The target is a universal stress protein from Betaproteobacteria.

Target sequence: MFKHLLVPVDGSDVSKKSLKKVAELAKADGAAVTLVYVSDPMPPMVYSDSTMGYGISAKEHKSACEAYAKDVFKKANTALGVAIKAKALHIGNANLAEGILDGAKKAKADVIVMASHKRTGLKGILLGSETHEVIVHSKLPVLVLG

Starting minibinder sequence: MEKEKLKLEGIIIRKLNGKKYPFFLFILTIKGKKKPVIFVVDEKEAKELEKKYKKKIKELKKKKEKDLTLEDIFN

Predicted starting complex, target first:
């Protein structure tokens, strides 16, 4: 079975519900858990006059992302429960799929667990675009929780 | 723009916290590369998948395949 789960989290209720299943799976397999949160890149900014510069600096953007990531990890650990001691990994300034894959490499995970919405359609299971992108580029198996 | 194919390769029943969860084991083929994907579904989705893949599931049962391990499927 799997020994190290990489689990993307985003603070949503869907992510929270999936983390209960992650905890059950990790307990059953004796697996380590690494939670990953990926922050979007800083948006481009147009500056016409620096004396009016109330734009967000790179430092302010990073600090805001780190503060939000801390809250996301706190909620995720609550959902996992006390029996699972997960590591937290924040990857900034990355596309979501790229950040997830980078996190899996850094954590040395052996499976990526996607807590995403999916639908059963006429031709089988329909995957969200993020989950599809992770599967396409992953060298690891991808486990999709509903 | 190659067409993707998702093929059911097996079903494993795992018991987690006293409840049984079907793990549907798929291979997604894209541009000639095979990608293992595992779906853990609720009862409603499981019934839909069993209906959609009824013929393949019947074939898997006839081969006397017990629960396949994830290593057996992903090598």
């Amino acid at each position: 079975m799997f020994k190290h789960l990489l689990v993307p989290v985003d603070g949503s209720d869907v992510s929270k519900k999936s983390l209960k299943k992650v905890a059950e799976l990790a307990k059953a397999d004796g697996a380590a858990v690494t939670l990953v949160y990926v922050s979007d890149p800083m948006p481009p900014m147009v500056y016409s006059d620096s004396t009016m510069g109330y734009g967000i600096s790179a430092k302010e953007h990073k600090s805001a992302c780190e503060a939000y990531a801390k809250d996301v990890f706190k909620k995720a650990n609550t959902a996992l429960g006390v029996a699972i001691k997960a590591k937290a990994l924040h990857i900034g300034n990355a596309n979501l799929a790229e950040g997830i894959l980078d996190g899996a490499k850094k954590a040395k995970a052996d499976v990526i667990v996607m807590a995403s919405h999916k639908r059963t359609g006429l031709k089988g299971i329909l995957l969200g675009s993020e989950t599809h992108e992770v599967i396409v580029h992953s060298k690891l198996p991808v486990l999709v929780l509903g | 723009m190659e067409k993707e194919k998702l093929k059911l390769e097996g079903i494993i029943i795992r018991k987690l916290n006293g409840k049984k969860y079907p793990f549907f084991l798929f291979i997604l083929t894209i541009k000639g590369k095979k990608k293992p994907v595992i779906f853990v579904v609720d009862e409603k989705e499981a019934k839909e998948l069993e209906k959609k893949y009824k013929k393949k599931i019947k074939e898997l049962k006839k081969k006397k395949e017990k629960d396949l391990t994830l290593e057996d499927i992903f090598n």

However plausible they seem, the structures and binding effects described here are computed predictions, not measurements.

## Trial 1: Positions 21 and 36

With Tyr21→Asn + Pro36→Ala, predicted affinity is much lower than for the starting design, which remains the baseline. In that design, binder Tyr21 grazes target Lys21 and Glu24, while Pro36, on the binder's third strand, rests against target Pro141 and forms a backbone hydrogen bond with target Val142. The variant cannot be placed reliably on the target, so its contacts are unknown and neither change can be singled out.

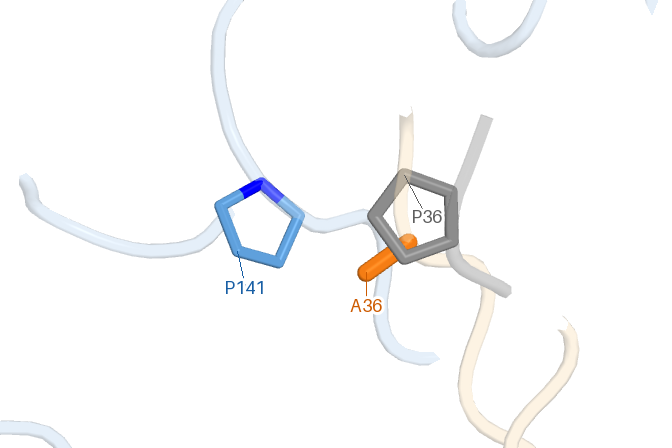
Pro36→Ala beside target Pro141, with the old side chain in gray, the new one in orange and the target in blue. Each close-up shows one of several predicted models, with close polar atoms joined by dashes; the discussion ignores those that don't recur across predictions.

## Trial 2: Positions 28 and 40

The variant Leu28→Glu + Val40→Ile is predicted to bind worse and is set aside. On the binder's second strand, Glu28 replaces a faint contact with target Ile135 by a hydrogen bond to target His132. On the third, Ile40 preserves valine's backbone pairing and its contacts with target Leu143 and Leu145. However, binder Glu4 loses its own bond to that histidine, and binder Arg14 and Asn17 lose packing, so the new bond may merely replace an existing one.

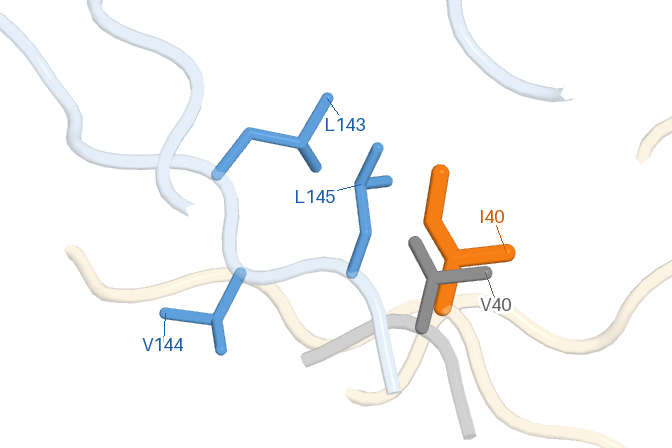
Val40→Ile with target Leu143, Val144 and Leu145.

## Trial 3: Positions 40 and 48

Val40→Met + Glu48→Trp improves predicted binding and becomes the baseline. In the binder's first helix, Glu48 scarcely reaches target Thr120, whereas Trp48 lies against target Thr120 and Gly124. Binder Met40 keeps the backbone bonds to target Val144 and Gly146 but gives up target Leu143, which binder Phe23 now contacts. The broad indole ring plausibly buries more surface, although its effect cannot be separated from the methionine's.

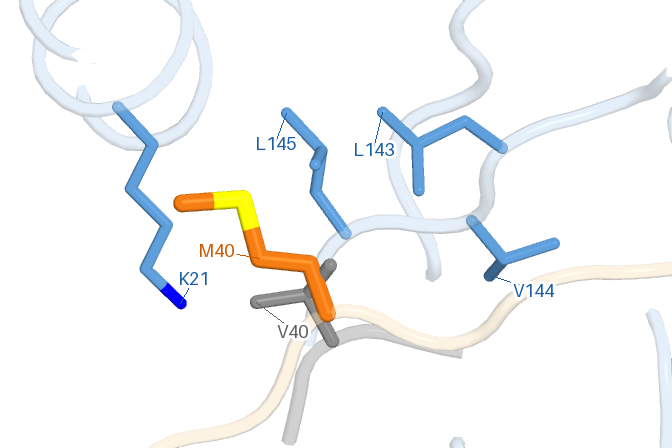
Val40→Met with target Lys21, Leu143, Val144 and Leu145.

## Trial 4: Positions 4 and 16

After Glu4→Asn + Leu16→Tyr, the design is expected to be a weaker binder, and the baseline stands. Asn4, in a binder loop, still hydrogen-bonds to target His132 but lacks the longer glutamate's packing against it. On the binder's first strand, Tyr16 meets target Leu25 and Ala28 just as leucine does. The pair thus appears to sacrifice some contact while adding bulk that finds no new partner.

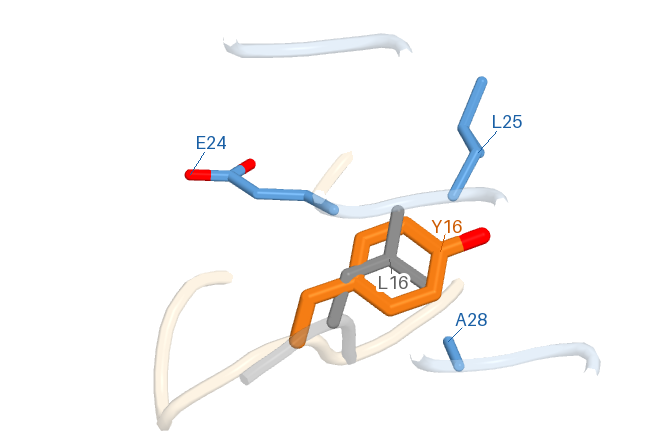
Leu16→Tyr with target Glu24, Leu25 and Ala28.

## Trial 5: Positions 16 and 23

Leu16→Val + Phe23→His reduces predicted binding and is not kept. Binder Val16 retains target Ala28 but touches target Glu24 in place of Leu25. On the binder's second strand, His23 only brushes target Leu143, against which phenylalanine sits well. A shorter side chain and a more polar ring probably cover these nonpolar leucines less effectively.

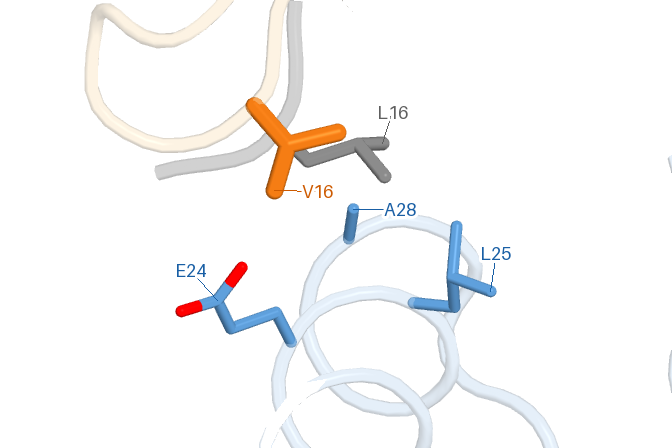
Leu16→Val with target Glu24, Leu25 and Ala28.

## Trial 6: Positions 26 and 70

For Phe26→Pro + Leu70→Glu, predicted affinity is far lower, and both changes are discarded. In the baseline, binder Phe26 contacts target Ile125, and binder Leu70 contacts target Met1. The variant yields no trustworthy model of the complex. Proline lacks a backbone NH and may disrupt the binder's second strand, while glutamate puts a charge at a nonpolar position in its second helix. Either could be responsible.

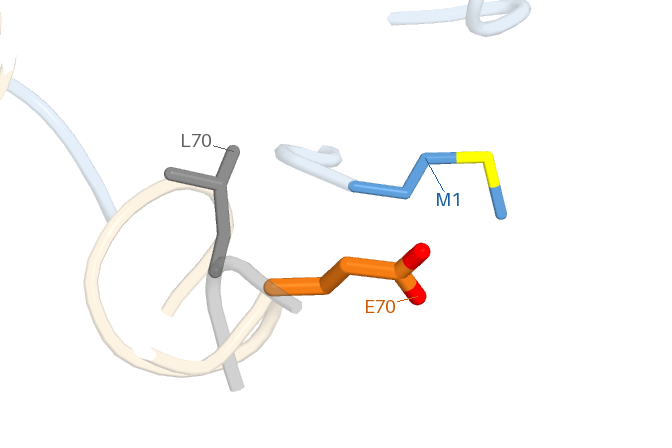
Leu70→Glu beside target Met1.

## Trial 7: Positions 33 and 36

Lys33→Arg + Pro36→Lys is predicted to bind better, and both changes are carried forward. Binder position 33 has no lasting target contact before or after. Binder Pro36 has only a tenuous hold in the current baseline, but Lys36 restores packing against target Pro141 and the backbone bond with target Val142. Lysine suits a β-strand better than proline does, so the gain may reflect more regular strand pairing, though neither change is tested alone.

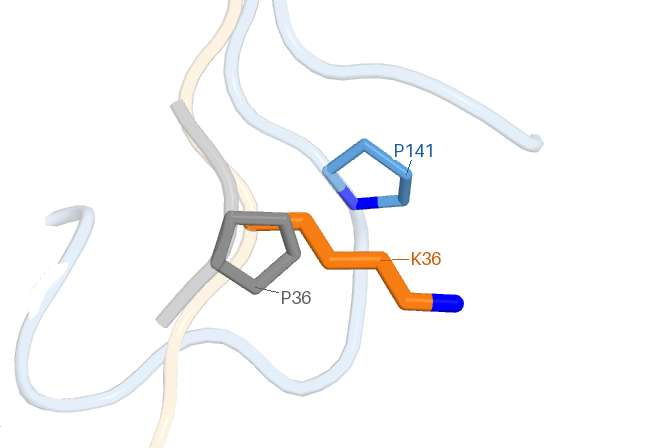
Pro36→Lys beside target Pro141.

## Trial 8: Position 35

The single change Lys35→Tyr sharply reduces predicted binding and is rejected. On the binder's third strand, Lys35 hydrogen-bonds to the backbone of target Val136 and Ser138, near the end of a helix. Tyrosine leans on target Ile135 and Val136 without making those bonds, and binder Ile30 and Lys36 also lose packing. Exposed carbonyls at a helix end suit a flexible, positively charged donor, which likely explains why an aromatic ring substitutes poorly.

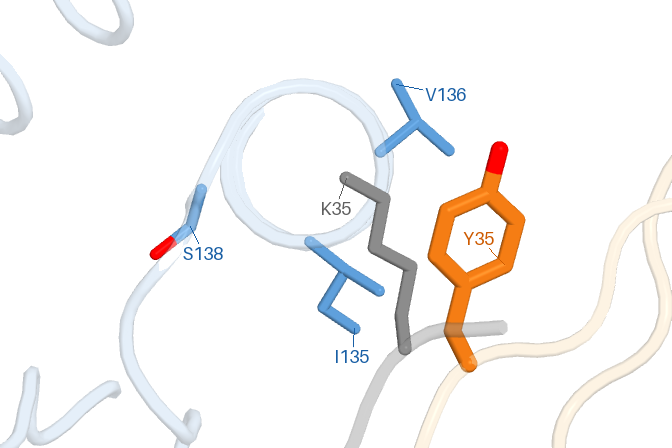
Lys35→Tyr with target Ile135, Val136 and Ser138.

## Trial 9: Positions 12 and 38

With Ile12→Val + Ile38→Phe, a weaker binder is expected, so the baseline is retained. Binder position 12 makes no persistent target contact in either form. On the binder's third strand, Phe38 keeps the backbone pairing and the contact with target Leu143, but meets target Pro141 instead of Phe2. The ring may fit this site less well than isoleucine, or the smaller Val12 may loosen the binder's own fold.

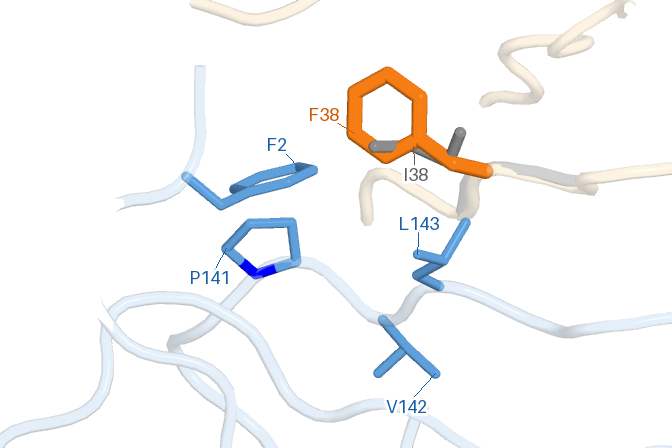
Ile38→Phe with target Phe2, Pro141, Val142 and Leu143.

## Trial 10: Positions 38 and 44

Ile38→Val + Lys44→Asn lowers predicted affinity and is dropped. Position 44, in the binder's first helix, stays clear of steady contact. Binder Val38 still touches target Leu143 but no longer reaches target Phe2, and binder Lys36 loses its hold on target Pro141 and Val142. Since both valine and phenylalanine forfeit the Phe2 contact, isoleucine's shape seems well matched here, although each trial includes a second change.

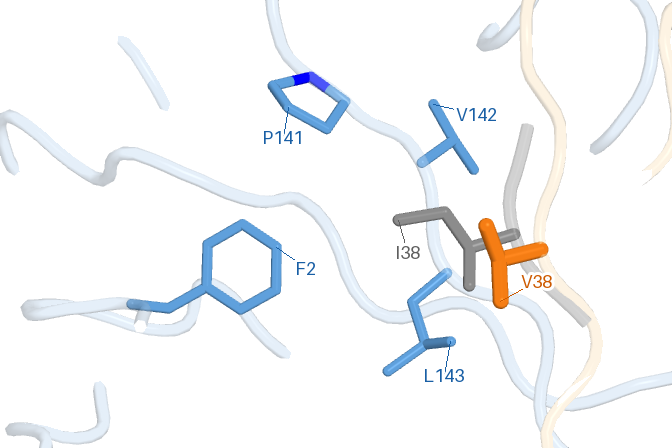
Ile38→Val with target Phe2, Pro141, Val142 and Leu143.

## Trial 11: Position 57

With Ile57→Lys alone, predicted affinity is higher, giving a new baseline. Neither side chain at this site in the binder's first helix engages the target steadily. Elsewhere, binder Glu45 gains a salt bridge to target Lys118 and packing against target Lys118 and Gly146, while binder Glu4, Lys35 and Leu70 shed some packing. The benefit appears indirect, and the contacts do not show how it arises.

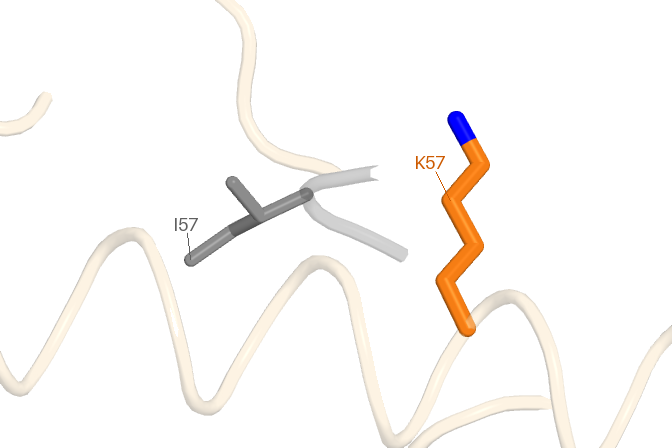
Ile57→Lys, with the old binder laid onto the new pose and no target residue near enough to draw.

## Trial 12: Positions 74 and 75

The pair Phe74→Tyr + Asn75→Tyr is predicted to bind worse and is not adopted. In the binder's second helix, Phe74 nestles against target Ile125 and Leu127 and shares a backbone hydrogen bond with the latter. Tyr74 keeps only the packing against that leucine. The binder's terminal Tyr75 reaches target Leu122 and bonds to the backbone of target Ile125, but this apparently does not make up for the lost grip on the same loop.

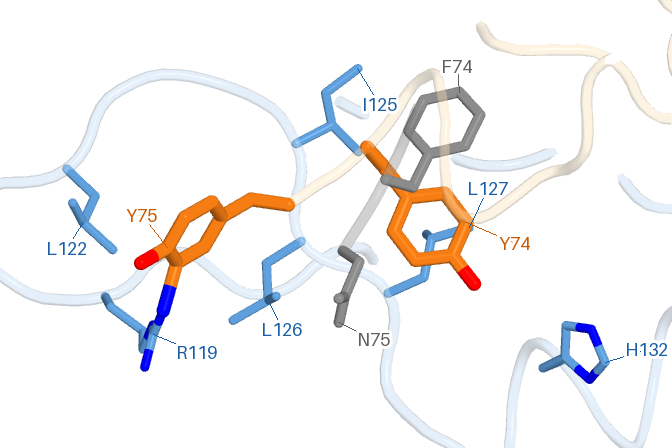
Phe74→Tyr + Asn75→Tyr with target residues including Leu122, Ile125, Leu126 and Leu127.

## Trial 13: Positions 37 and 48

Val37→Tyr + Trp48→Lys is expected to give a much weaker binder, leaving the baseline in place. Binder Tyr37 extends beyond valine's partner, target Ile135, to target Leu127, Val142 and Val144. Binder Lys48, however, loses tryptophan's packing along target Lys123, Gly124 and Ile125, and its hydrogen bond to that loop's backbone. The binder also shifts, and its Lys36 unpairs from target Val142. Both crowding by tyrosine and removal of the indole could contribute.

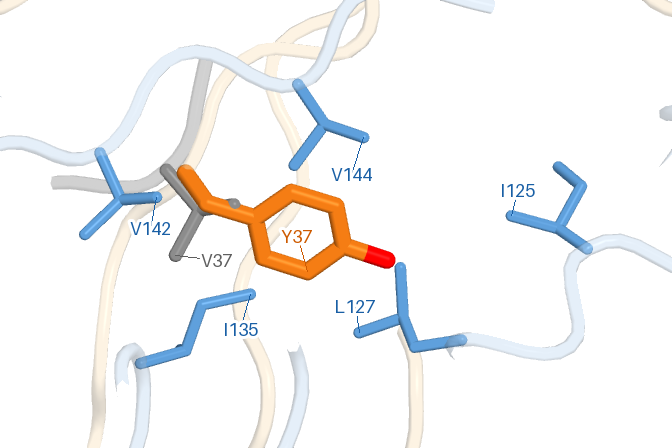
Val37→Tyr with target Ile125, Leu127, Ile135, Val142 and Val144.

## Trial 14: Positions 40 and 75

Following Met40→Tyr + Asn75→Ile, predicted binding is greatly reduced, and neither change is kept. Binder Tyr40 maintains methionine's contacts and also reaches Lys21 and Leu25 on a target helix, while binder Tyr21 loses its hydrogen bond to target Glu24 on that helix. Binder Ile75 gives up only a glancing contact with target Leu126. The new ring may intrude on the neighboring polar interaction, but the contacts do not fully explain so large a drop.

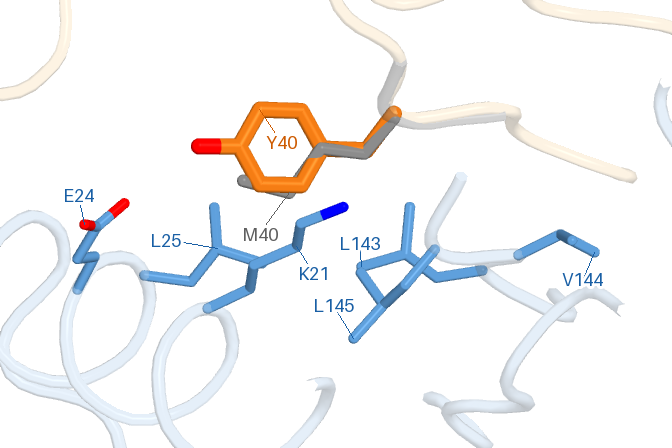
Met40→Tyr with target residues including Lys21, Glu24, Leu25 and Leu145.

## Trial 15: Positions 21 and 39

A design carrying Tyr21→Phe + Phe39→Tyr is predicted to bind far worse and is set aside. Without its hydroxyl, binder residue 21 cannot hydrogen-bond to target Glu24. With an added hydroxyl, binder residue 39 keeps target Ile125 and Val144 but loses Leu127. The binder moves, and its Met40 loses the backbone bond to target Gly146. A hydroxyl seems useful opposite a carboxylate and costly in a nonpolar patch, though these effects are not separated.

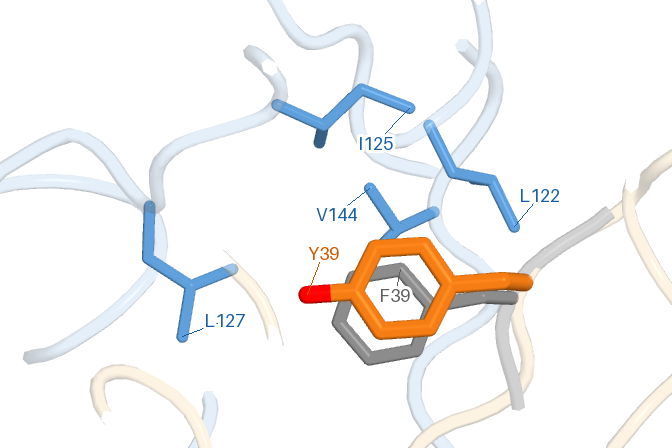
Phe39→Tyr with target Leu122, Ile125, Leu127 and Val144.

## Trial 16: Positions 45 and 74

Glu45→Tyr + Phe74→Leu gives lower predicted affinity, so the baseline holds. Binder Tyr45 lies against target Gly124 and Ile125, abandoning the salt bridge with target Lys118. Binder Leu74 still contacts target Ile125 and Leu127 but lacks the backbone bond to the latter, and binder Phe39 also parts from that leucine. The new packing probably fails to repay the lost charge pairing and loop contacts.

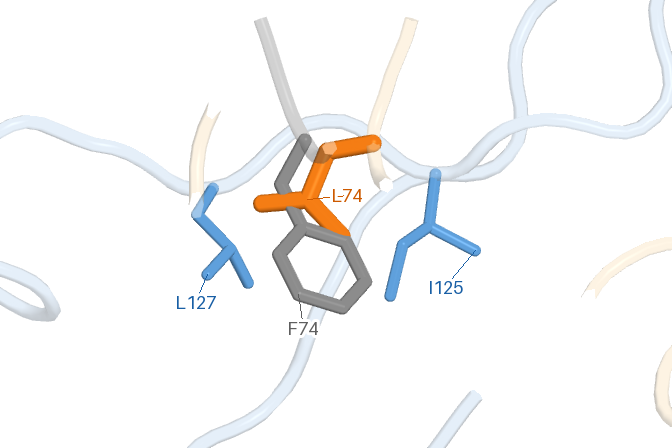
Phe74→Leu with target Ile125 and Leu127.

## The resulting design

The best design carries Lys33→Arg + Pro36→Lys + Val40→Met + Glu48→Trp + Ile57→Lys and is predicted to bind far better than the starting design.

Final sequence: MEKEKLKLEGIIIRKLNGKKYPFFLFILTIKGRKKKVIFMVDEKEAKWLEKKYKKKKKELKKKKEKDLTLEDIFN

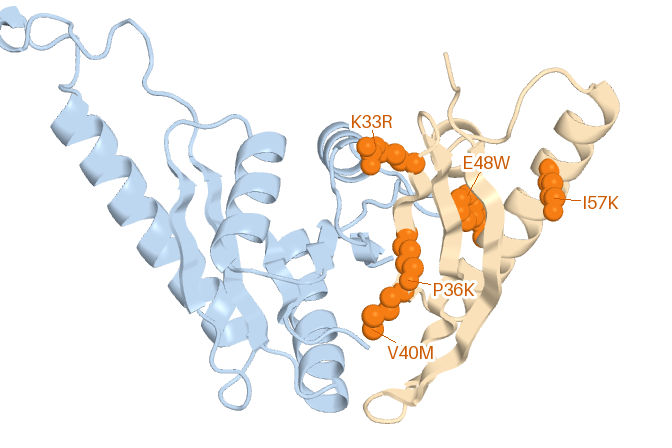
The whole final complex, with the target in pale blue, the binder in pale orange and side chains that differ from the start as orange spheres.

## What the target wants

The predictions favor a binder strand whose backbone, at positions 36, 38 and 40, pairs with target Val142, Val144 and Gly146. Along this binder strand, they favor lysine over proline at 36, followed by nonpolar side chains of fitting size: valine at 37, isoleucine at 38, phenylalanine at 39 and methionine at 40. Around it, the binder's aromatic Trp48 and Phe74 hold the target loop from Lys123 to Leu127, while its hydrophobic Leu16 and Phe23 together cover target Leu25 and Leu143.

The favored polar groups have specific partners. Binder Lys35, whose value is shown by a single change, bonds to the backbone of target Val136 and Ser138. Binder Tyr21 offers a hydroxyl to target Glu24, and binder Glu45 and Arg14 form salt bridges with target Lys118 and Asp29, respectively. Away from the interface, lysine is preferred to isoleucine at binder position 57.

The predictions disfavor proline within the binder's strands, tyrosine at its positions 35, 37, 39 and 40, and trading a hydrogen bond or salt bridge for extra packing. Most of these preferences are inferred from paired changes, so they are less certain than those at binder positions 35 and 57.